# Mutating an antibody against a ketosteroid isomerase-like protein

The target is a ketosteroid isomerase-like protein from Sphingomonadales bacteria. Its site spans helix, strand and loop, mixing hydrophobic patches with charged, mostly acidic side chains. All structures and binding effects here are a model's educated guesses, not measurements.

Target sequence: MRHAEDLAGINAALACYVDGVNQRDAALWASSWDEEAEWRLFDPEPVRGREAIVAAWTAAMADFPFVVMHATQGQVLVEGDEAQGRSYTSEVAETADGRHLRVWGCYVDRYRKRNGVWRFSSRTFSILKSEDHSS

Starting antibody Fv: VH: QVQLVQSGAEVKKPGSSVKVSCKASGGTFNSYQFNWVRQAPGQGLEWMGGIFYLFGIANYAQKFQGRVTITADKSTSTAYMELSSLRSEDTAVYYCARTLWYGAALIGGMDVWGQGTTVTVSS VL: QSVLTQPPSASGTPGQRVTISCSGSSSNSDLDGINWYQQLPGTAPKLLIYDNNKRPSGVPDRFSGSKSGTSASLAISGLQSEDEADYYCAADDSKNYVWVFGGGIKLTVL

Predicted structure:
């Protein structure tokens, strides 16, 4: 099997996500998500579907005038047109009222390939550590 | 300045319901949990529940599950708490308070509080 | 269910240092991220300390928080008459997104 191409496509989905955040580019960020994706930021209920995910993200980003995200792809298992794995985030964010946040997280991810393009079908986030620094 | 302004005092009969509002102004609201905390006369603070404003997802203290409903109206930047089947023990000051939420974590405690709403339940 | 326990009262004299305690009833991890609230008579609570030892903007540095083992402490140095208030510890339950408050402690300044 041609796993190298699949791994590159999966990493490209993560790259669209991260660049979408750092450039505040909703269309680029949206392109990382499958149309029927789920975004699980906490346990009770996911945000379902690309349109709702982008709307929620856009609203949340308005609360943070500054955000920088770095991410590292963890181990990934590819099975046909589906994949699962972890990725790790390091984020700096500033609130409008002057709080400075540093957040390290882990996404447990599922990916789906459609029409040759890999996208997130599910992202489940958990906190590894957070810091709130007064400036 | 961020403010949480609550609706006015209420006097209610046992068995009825009360709905208290909490209007946010002067800041950001999407990335906040809005909490409801009550204080009976001479007693401590008691968390009732909260709502993740952006998502409309509410969580409740087990004691109040089934009697409390917390909602948000994004068009008016207002959270609501409705407590049903009122008893004399529900006489309290009801506070709303916000907590920053980022990446699945509640961060920094309840940093802004409303002025409180006195609810009196009398037979 | 997590429970935070505080003694019912404490006292001090102006200029002194007082320490107010808070302990968890279930496990040491329940005390991570302890917040402290001051409630002056007739007013809403005010956040003094978050994440065990961090002060919000505008809170004087004579208020300090710490955590040791199963207990957390709020220390008030240079005690002033206006520090007479009720003090509550609180924490969120990280699994369920719920909050727990301690029973509160009345601080009297003599």
């Amino acid at each position: 099997m041609r796993h190298a191409e699949d791994l590159a496509g999966i990493n490209a989905a993560l790259a669209c996500y991260v660049d979408g955040v750092n450039q505040r580019d909703a269309a680029l960020w949206a392109s990382s998500w499958d149309e029927e994706a789920e975004w699980r930021l906490f346990d009770p209920e996911p945000v379902r579907g690309r349109e709702a995910i982008v709307a929620a993200w856009t609203a949340a980003m308005a609360d943070f005038p500054f955000v920088v995200m770095h991410a590292t792809q963890g181990q990934v298992l590819v099975e046909g047109d589906e994949a699962q794995g972890r990725s790790y985030t390091s984020e700096v964010a500033e609130t409008a009222d002057g709080r400075h946040l540093r957040v390290w997280g882990c996404y447990v991810d599922r990916y789906r390939k459609r029409n040759g393009v890999w996208r997130f079908s599910s992202r489940t986030f958990s906190i590894l550590k957070s810091e709130d620094h007064s400036s | 300045q961020v403010q949480l302004v609550q609706s006015g005092a209420e006097v209610k009969k046992p068995g009825s319901s009360v709905k208290v509002s909490c209007k946010a102004s002067g800041g950001t609201f999407n990335s906040y949990q809005f909490n409801w905390v009550r204080q009976a006369p001479g007693q401590g603070l008691e968390w009732m529940g909260g709502i993740f404003y952006l998502f409309g997802i509410a969580n409740y203290a087990q004691k109040f599950q089934g009697r409390v409903t917390i909602t948000a109206d994004k068009s008016t930047s207002t959270a609501y708490m409705e407590l049903s089947s009122l008893r004399s023990e529900d006489t309290a000051v009801y506070y709303c308070a916000r907590t920053l939420w980022y990446g699945a974590a509640l961060i920094g405690g309840m940093d802004v509080w409303g002025q409180g709403t006195t609810v009196t339940v009398s037979s | 269910q997590s429970v935070l326990t505080q003694p019912p009262s404490a006292s001090g004299t102006p200029g002194q240092r007082v320490t107010i305690s808070c302990s968890g009833s279930s496990s040491n991890s329940d005390l991570d991220g302890i917040n402290w609230y001051q409630q002056l008579p007739g007013t809403a609570p005010k956040l003094l300390i978050y994440d065990n030892n961090k002060r919000p903007s505008g809170v004087p540095d004579r208020f300090s928080g710490s955590k040791s083992g199963t207990s957390a402490s709020l220390a008030i140095s240079g005690l002033q008459s206006e520090d007479e208030a009720d003090y509550y510890c609180a924490a969120d339950d990280s699994k369920n997104y719920v909050w727990v408050f301690g029973g509160g402690i009345k601080l009297t300044v003599l």

Antibody residues are always marked heavy or light, and all others belong to the target. Numbering is sequential along each chain. Each design is compared with the working design, the best so far.

## Design 1: heavy T to S at position 28, A to N at 104

Q: Heavy T28 grazes D63, and heavy A104 rests against F125. Do these mutations cost affinity?

A: No, predicted affinity rises, and this becomes the working design. Heavy S28 hydrogen-bonds to D63 and heavy N104 to the F125 backbone, while heavy L54 leaves A59. Either new bond could explain the gain.

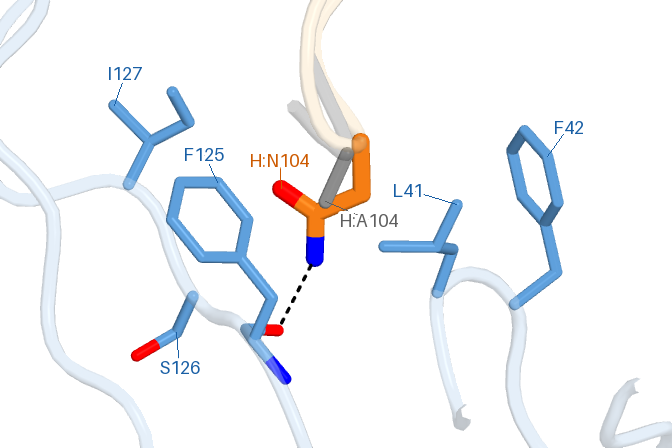
Heavy A (gray) to N (orange) at position 104, with target L41, F42, F125 and I127 (blue). These views use one predicted model apiece and draw its polar contacts as dashes; the text goes by what most predictions agree on, which may be fewer bonds.

## Design 2: heavy S to N at position 31, I to K at 57

Q: Heavy S31 hydrogen-bonds to D63 and touches F64, while heavy I57 meets F42 and E45. Should this design bind worse?

A: No, it should bind about the same, so the working design stays. Heavy N31 gives up the side-chain bond to D63 but reaches A60, possibly an even trade. Heavy K57 retains only F42.

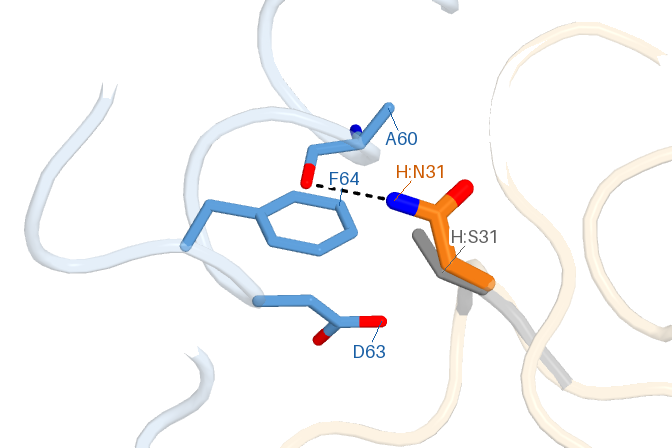
Heavy S to N at position 31, with target A60, D63 and F64.

## Design 3: heavy S to T at position 28, I to K at 57

Q: Heavy S28 bonds to D63, and heavy I57 touches F42 and E45. Are these gain-of-affinity mutations?

A: No, predicted affinity is essentially unchanged, and neither is kept. Heavy T28 also bonds to D63 here, so either hydroxyl seems to serve. Heavy K57 still meets F42, presumably through its hydrocarbon stem.

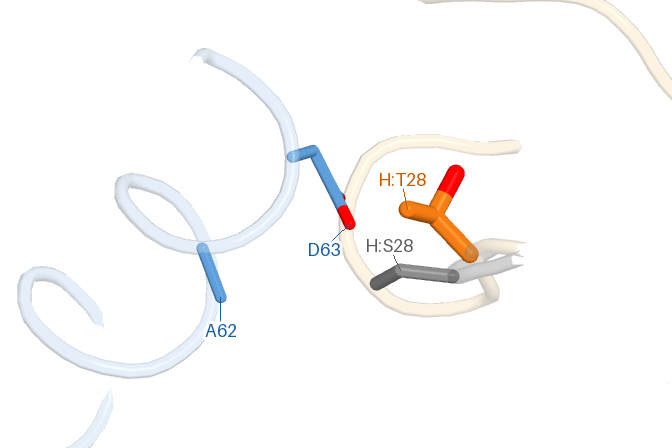
Heavy S to T at position 28, with target A62 and D63.

## Design 4: heavy G to H at position 108, light R to L at 55

Q: Heavy G108 skims R99 and D132, and light R55 skims S134 and S135. What is the binding outcome?

A: Modelled binding is impaired, and both are dropped. Heavy H108 hydrogen-bonds to S130 and D132, but heavy I107 loses its backbone bond to R99, and light L55 makes no lasting contact. Replacing glycine may distort the loop.

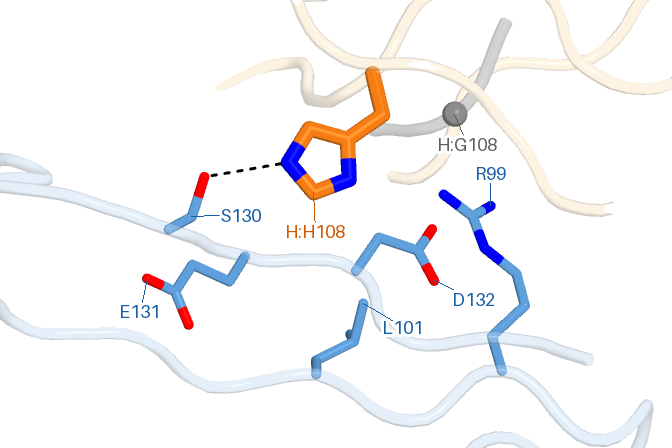
Heavy G to H at position 108, with target R99, S130 and D132.

## Design 5: heavy L to W at position 54, light K to H at 54 and S to Q at 57

Q: Heavy L54 sits against A56, light K54 brushes D132, and light S57 brushes S135. Will the mutant engage more strongly?

A: No, about as strongly in the prediction, so nothing carries forward. Heavy W54 adds A59, light H54 stays marginal and light Q57 has no steady partner. Heavy L100 loses L101, perhaps offsetting the added contact.

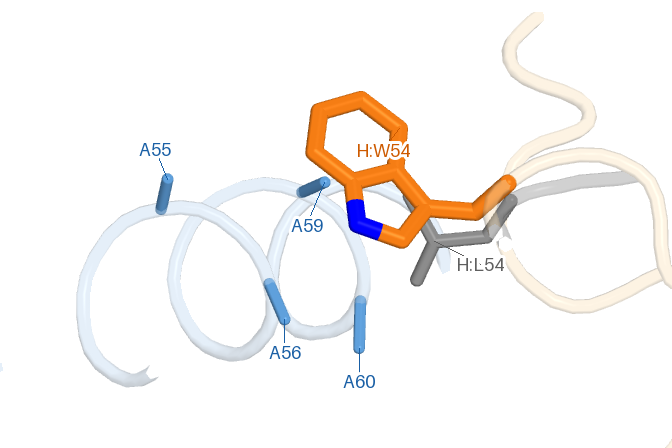
Heavy L to W at position 54, with target A56, A59 and A60.

## Design 6: heavy F to Y at position 29, S to G at 31

Q: Heavy F29 hardly reaches D63, whereas heavy S31 bonds to it and touches F64. Do we lose affinity?

A: Yes, computed affinity falls, and the pair is discarded. Heavy Y29 remains peripheral, and heavy G31 keeps only its backbone bond to D63. Losing serine's side-chain contacts is a plausible cause.

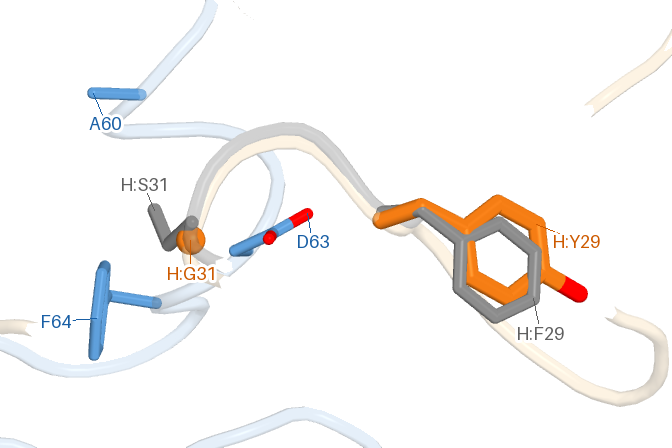
Heavy F to Y at position 29 and S to G at 31, with target D63 and F64.

## Design 7: heavy S to G at position 28, Y to W at 102, I to S at 107

Q: Heavy S28 bonds to D63. Heavy Y102 bonds to E91 amid F64, A93, L101 and V103, and heavy I107 lies against L101 and D132. Should binding suffer?

A: Yes, it is expected to weaken, so the working design stands. Heavy G28 and heavy W102 lose those hydrogen bonds, while heavy S107 trades packing for a bond to D132. Any of these losses might matter.

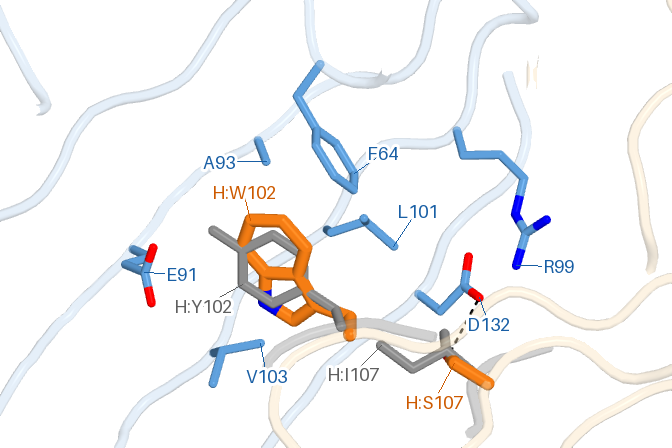
Heavy Y to W at position 102 and I to S at 107, with target E91, L101 and D132.

## Design 8: heavy F to R at position 52, L to I at 54

Q: Heavy F52 leans on F42, and heavy L54 on A56. Do these mutations raise affinity?

A: No, they reduce predicted affinity and are dropped. Heavy I54 shifts to A59. Heavy R52 still meets F42, but a charged side chain probably suits that ring less well than phenylalanine does.

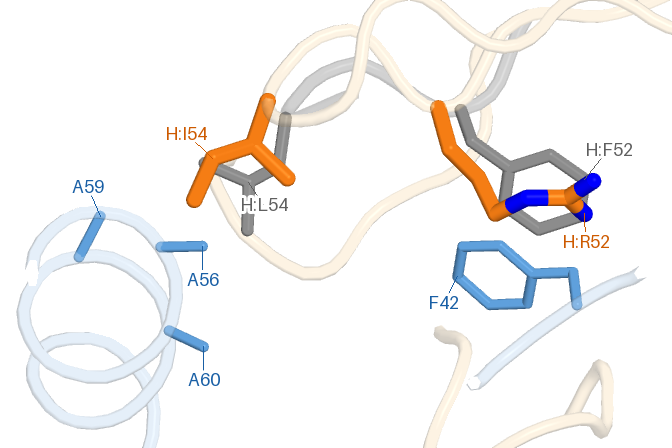
Heavy F to R at position 52 and L to I at 54, with target F42, A56 and A59.

## Design 9: heavy S to R at position 31 and F to Y at 52, light Y to V at 97

Q: Heavy S31 engages D63 and F64, while heavy F52 and light Y97 both touch F42. How does binding fare?

A: It is predicted to be severely impaired, and nothing is kept. The antibody cannot be placed reliably on the target, so contacts offer no explanation.

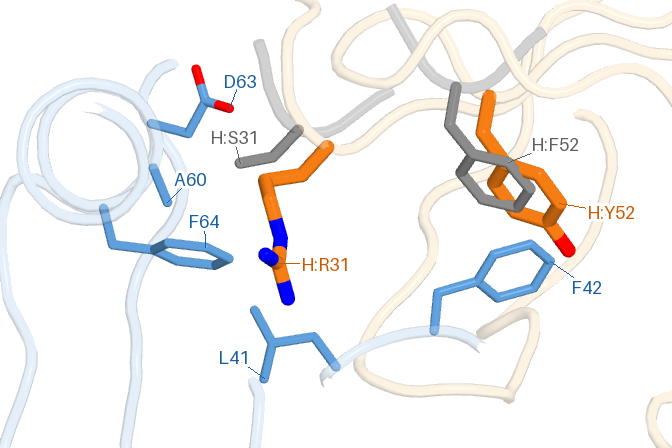
Heavy S to R at position 31 and F to Y at 52, with target F42, D63 and F64.

## Design 10: heavy R to K at position 98, N to M at 104

Q: Heavy R98 forms a salt bridge with D97, and heavy N104 bonds to the F125 backbone. Will the mutant hold on more strongly?

A: No, far less strongly in the model, so both are discarded. Heavy K98 loses the bridge and sits near positively charged R99. Heavy M104 touches L41, F42, F125 and I127, but that packing apparently cannot replace the polar links.

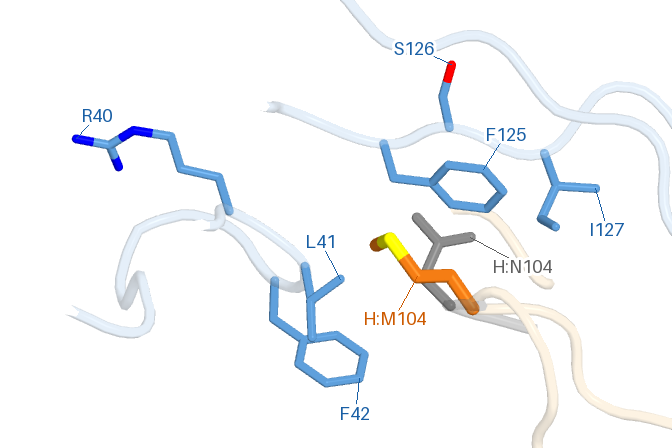
Heavy N to M at position 104, with target L41, F42, F125 and I127.

## Design 11: heavy S to R at position 28, F to I at 55

Q: Heavy S28 bonds to D63, and heavy F55 covers L41, F42 and V47. Is affinity lost?

A: No, predicted affinity holds, and the working design stays. Heavy I55 keeps only F42. New hydrogen bonds, from heavy R28 to the A62 backbone and heavy N30 to D63, may compensate.

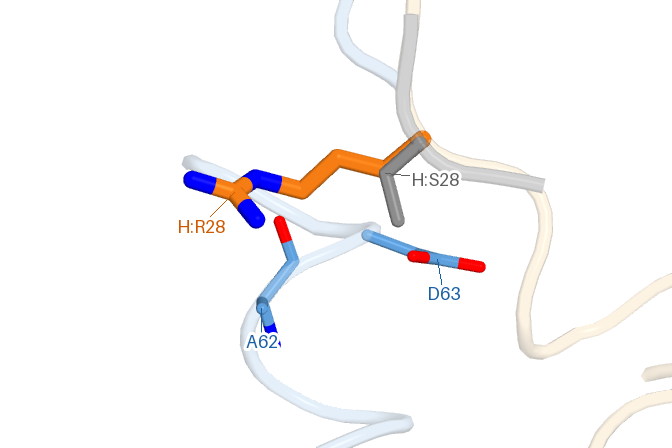
Heavy S to R at position 28, with target A62 and D63.

## Design 12: heavy N to E at position 30, F to M at 55

Q: Heavy N30 bonds to the A59 backbone and, through its own backbone, to D63. Heavy F55 spans L41, F42 and V47. Should this design bind worse?

A: Yes, it is expected to bind far worse and is dropped. Heavy E30 loses the A59 bond, and heavy M55 retains only V47. Glutamate cannot donate asparagine's hydrogen bond and may also repel D63.

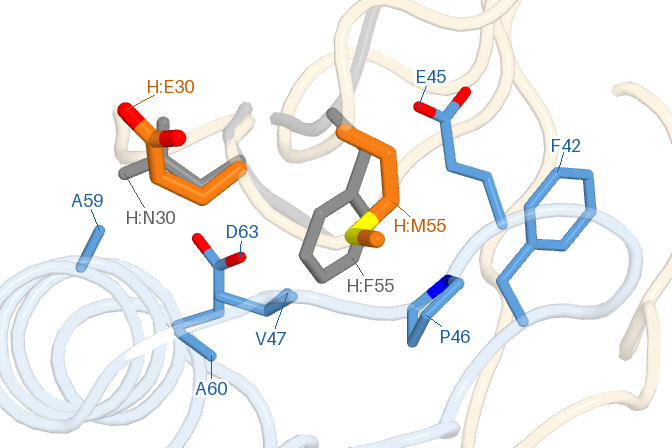
Heavy N to E at position 30 and F to M at 55, with target F42, V47, A59 and D63.

## Design 13: heavy G to L at position 103, light Y to H at 50

Q: Heavy G103 scarcely reaches L41 and F125, and light Y50 rests on D132. Are these gain-of-affinity mutations?

A: Yes, computed affinity improves, giving a new working design. Heavy L103 nestles against L41 and F125, heavy N104 adds a bond to the L41 backbone, and light H50 keeps D132. Leucine plausibly fills a hydrophobic gap, though it is not tested alone.

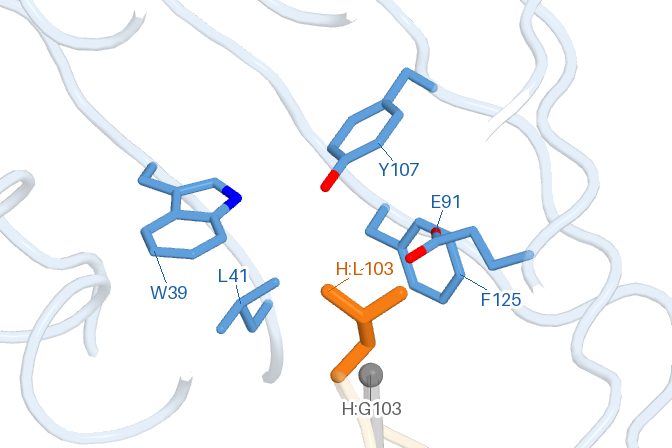
Heavy G to L at position 103, with target W39, L41 and F125.

## Design 14: heavy N to S at position 30, L to F at 100

Q: Heavy N30 bonds to A59 and D63, and heavy L100 sits among F64, T95, R99 and L101. What happens to binding?

A: Modelled binding is greatly impaired, and neither mutation stays. Heavy S30 loses those bonds, heavy F100 keeps the same neighbours, and heavy S31 no longer presses against D63 and F64. A lost anchor, crowding by the ring or both could be responsible.

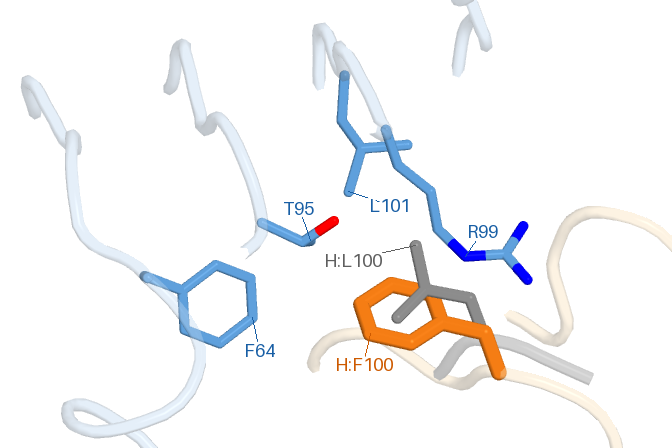
Heavy L to F at position 100, with target F64, T95, R99 and L101.

## Design 15: heavy I to V at position 57 and W to Y at 101, light H to Y at 50

Q: Heavy I57 touches F42 and E45, heavy W101 touches L41 and F42, and light H50 meets D132. Will the mutant engage more strongly?

A: Yes, predicted binding strengthens, and all three are kept. Heavy V57 retains F42, while heavy Y101 only grazes F42 and F64. Light Y50 and light K54 bond to the backbones of S134 and D132, respectively. Heavy L103 reaches W39 and heavy N104 reaches F42, perhaps because the smaller ring lets their loop settle.

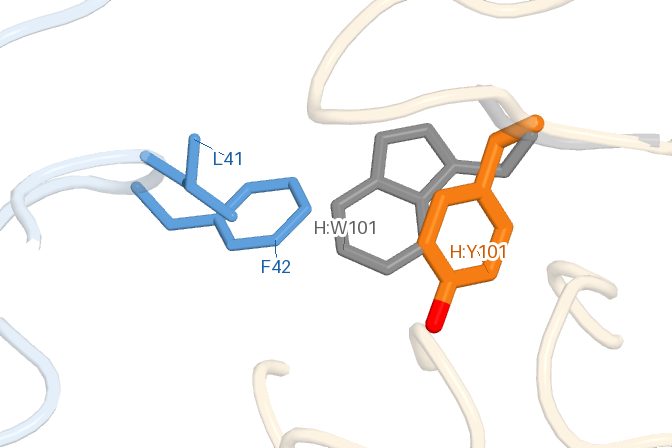
Heavy W to Y at position 101, with target L41 and F42.

## What this target wants

Design 15 is the overall best, with a confidently modelled interface and far better predicted binding than the start. Its heavy chain carries T to S at position 28, I to V at 57, W to Y at 101, G to L at 103 and A to N at 104. The light chain ends as it began.

Final sequence: VH: QVQLVQSGAEVKKPGSSVKVSCKASGGSFNSYQFNWVRQAPGQGLEWMGGIFYLFGVANYAQKFQGRVTITADKSTSTAYMELSSLRSEDTAVYYCARTLYYLNALIGGMDVWGQGTTVTVSS VL: QSVLTQPPSASGTPGQRVTISCSGSSSNSDLDGINWYQQLPGTAPKLLIYDNNKRPSGVPDRFSGSKSGTSASLAISGLQSEDEADYYCAADDSKNYVWVFGGGIKLTVL

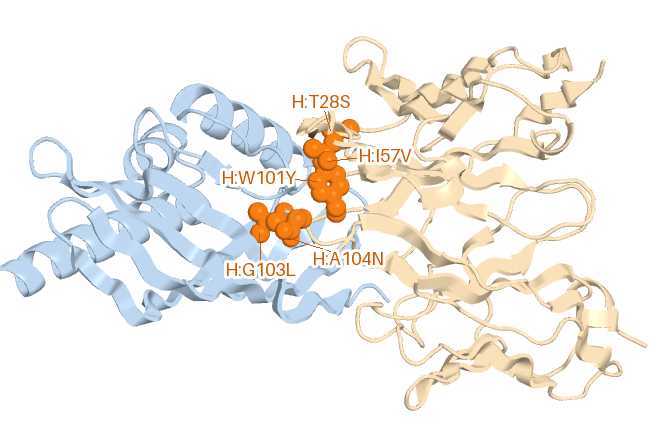
The final complex, with the target pale blue, the antibody pale orange and mutated side chains as orange spheres.

The predictions favor hydrophobic cover around W39, L41, F42 and F125, supplied by heavy F52, heavy F55, heavy L103 and light Y97. Heavy L100 and heavy Y102 cover the patch around F64 and L101, with the tyrosine hydroxyl reaching E91.

They also favor well-placed polar groups: asparagines at heavy positions 30 and 104 for the target's backbone, and a small polar side chain at heavy 31 beside D63. Heavy positions 28 and 57 appear more forgiving.

Avoid stripping these polar anchors, trading the ring at heavy 52 for a charge, replacing heavy R98, or adding bulk at heavy 100 or 108. Each warning comes from combined mutations, so individual blame is uncertain. Added contacts alone do not ensure a predicted gain, and they seem most useful when existing hydrogen bonds survive.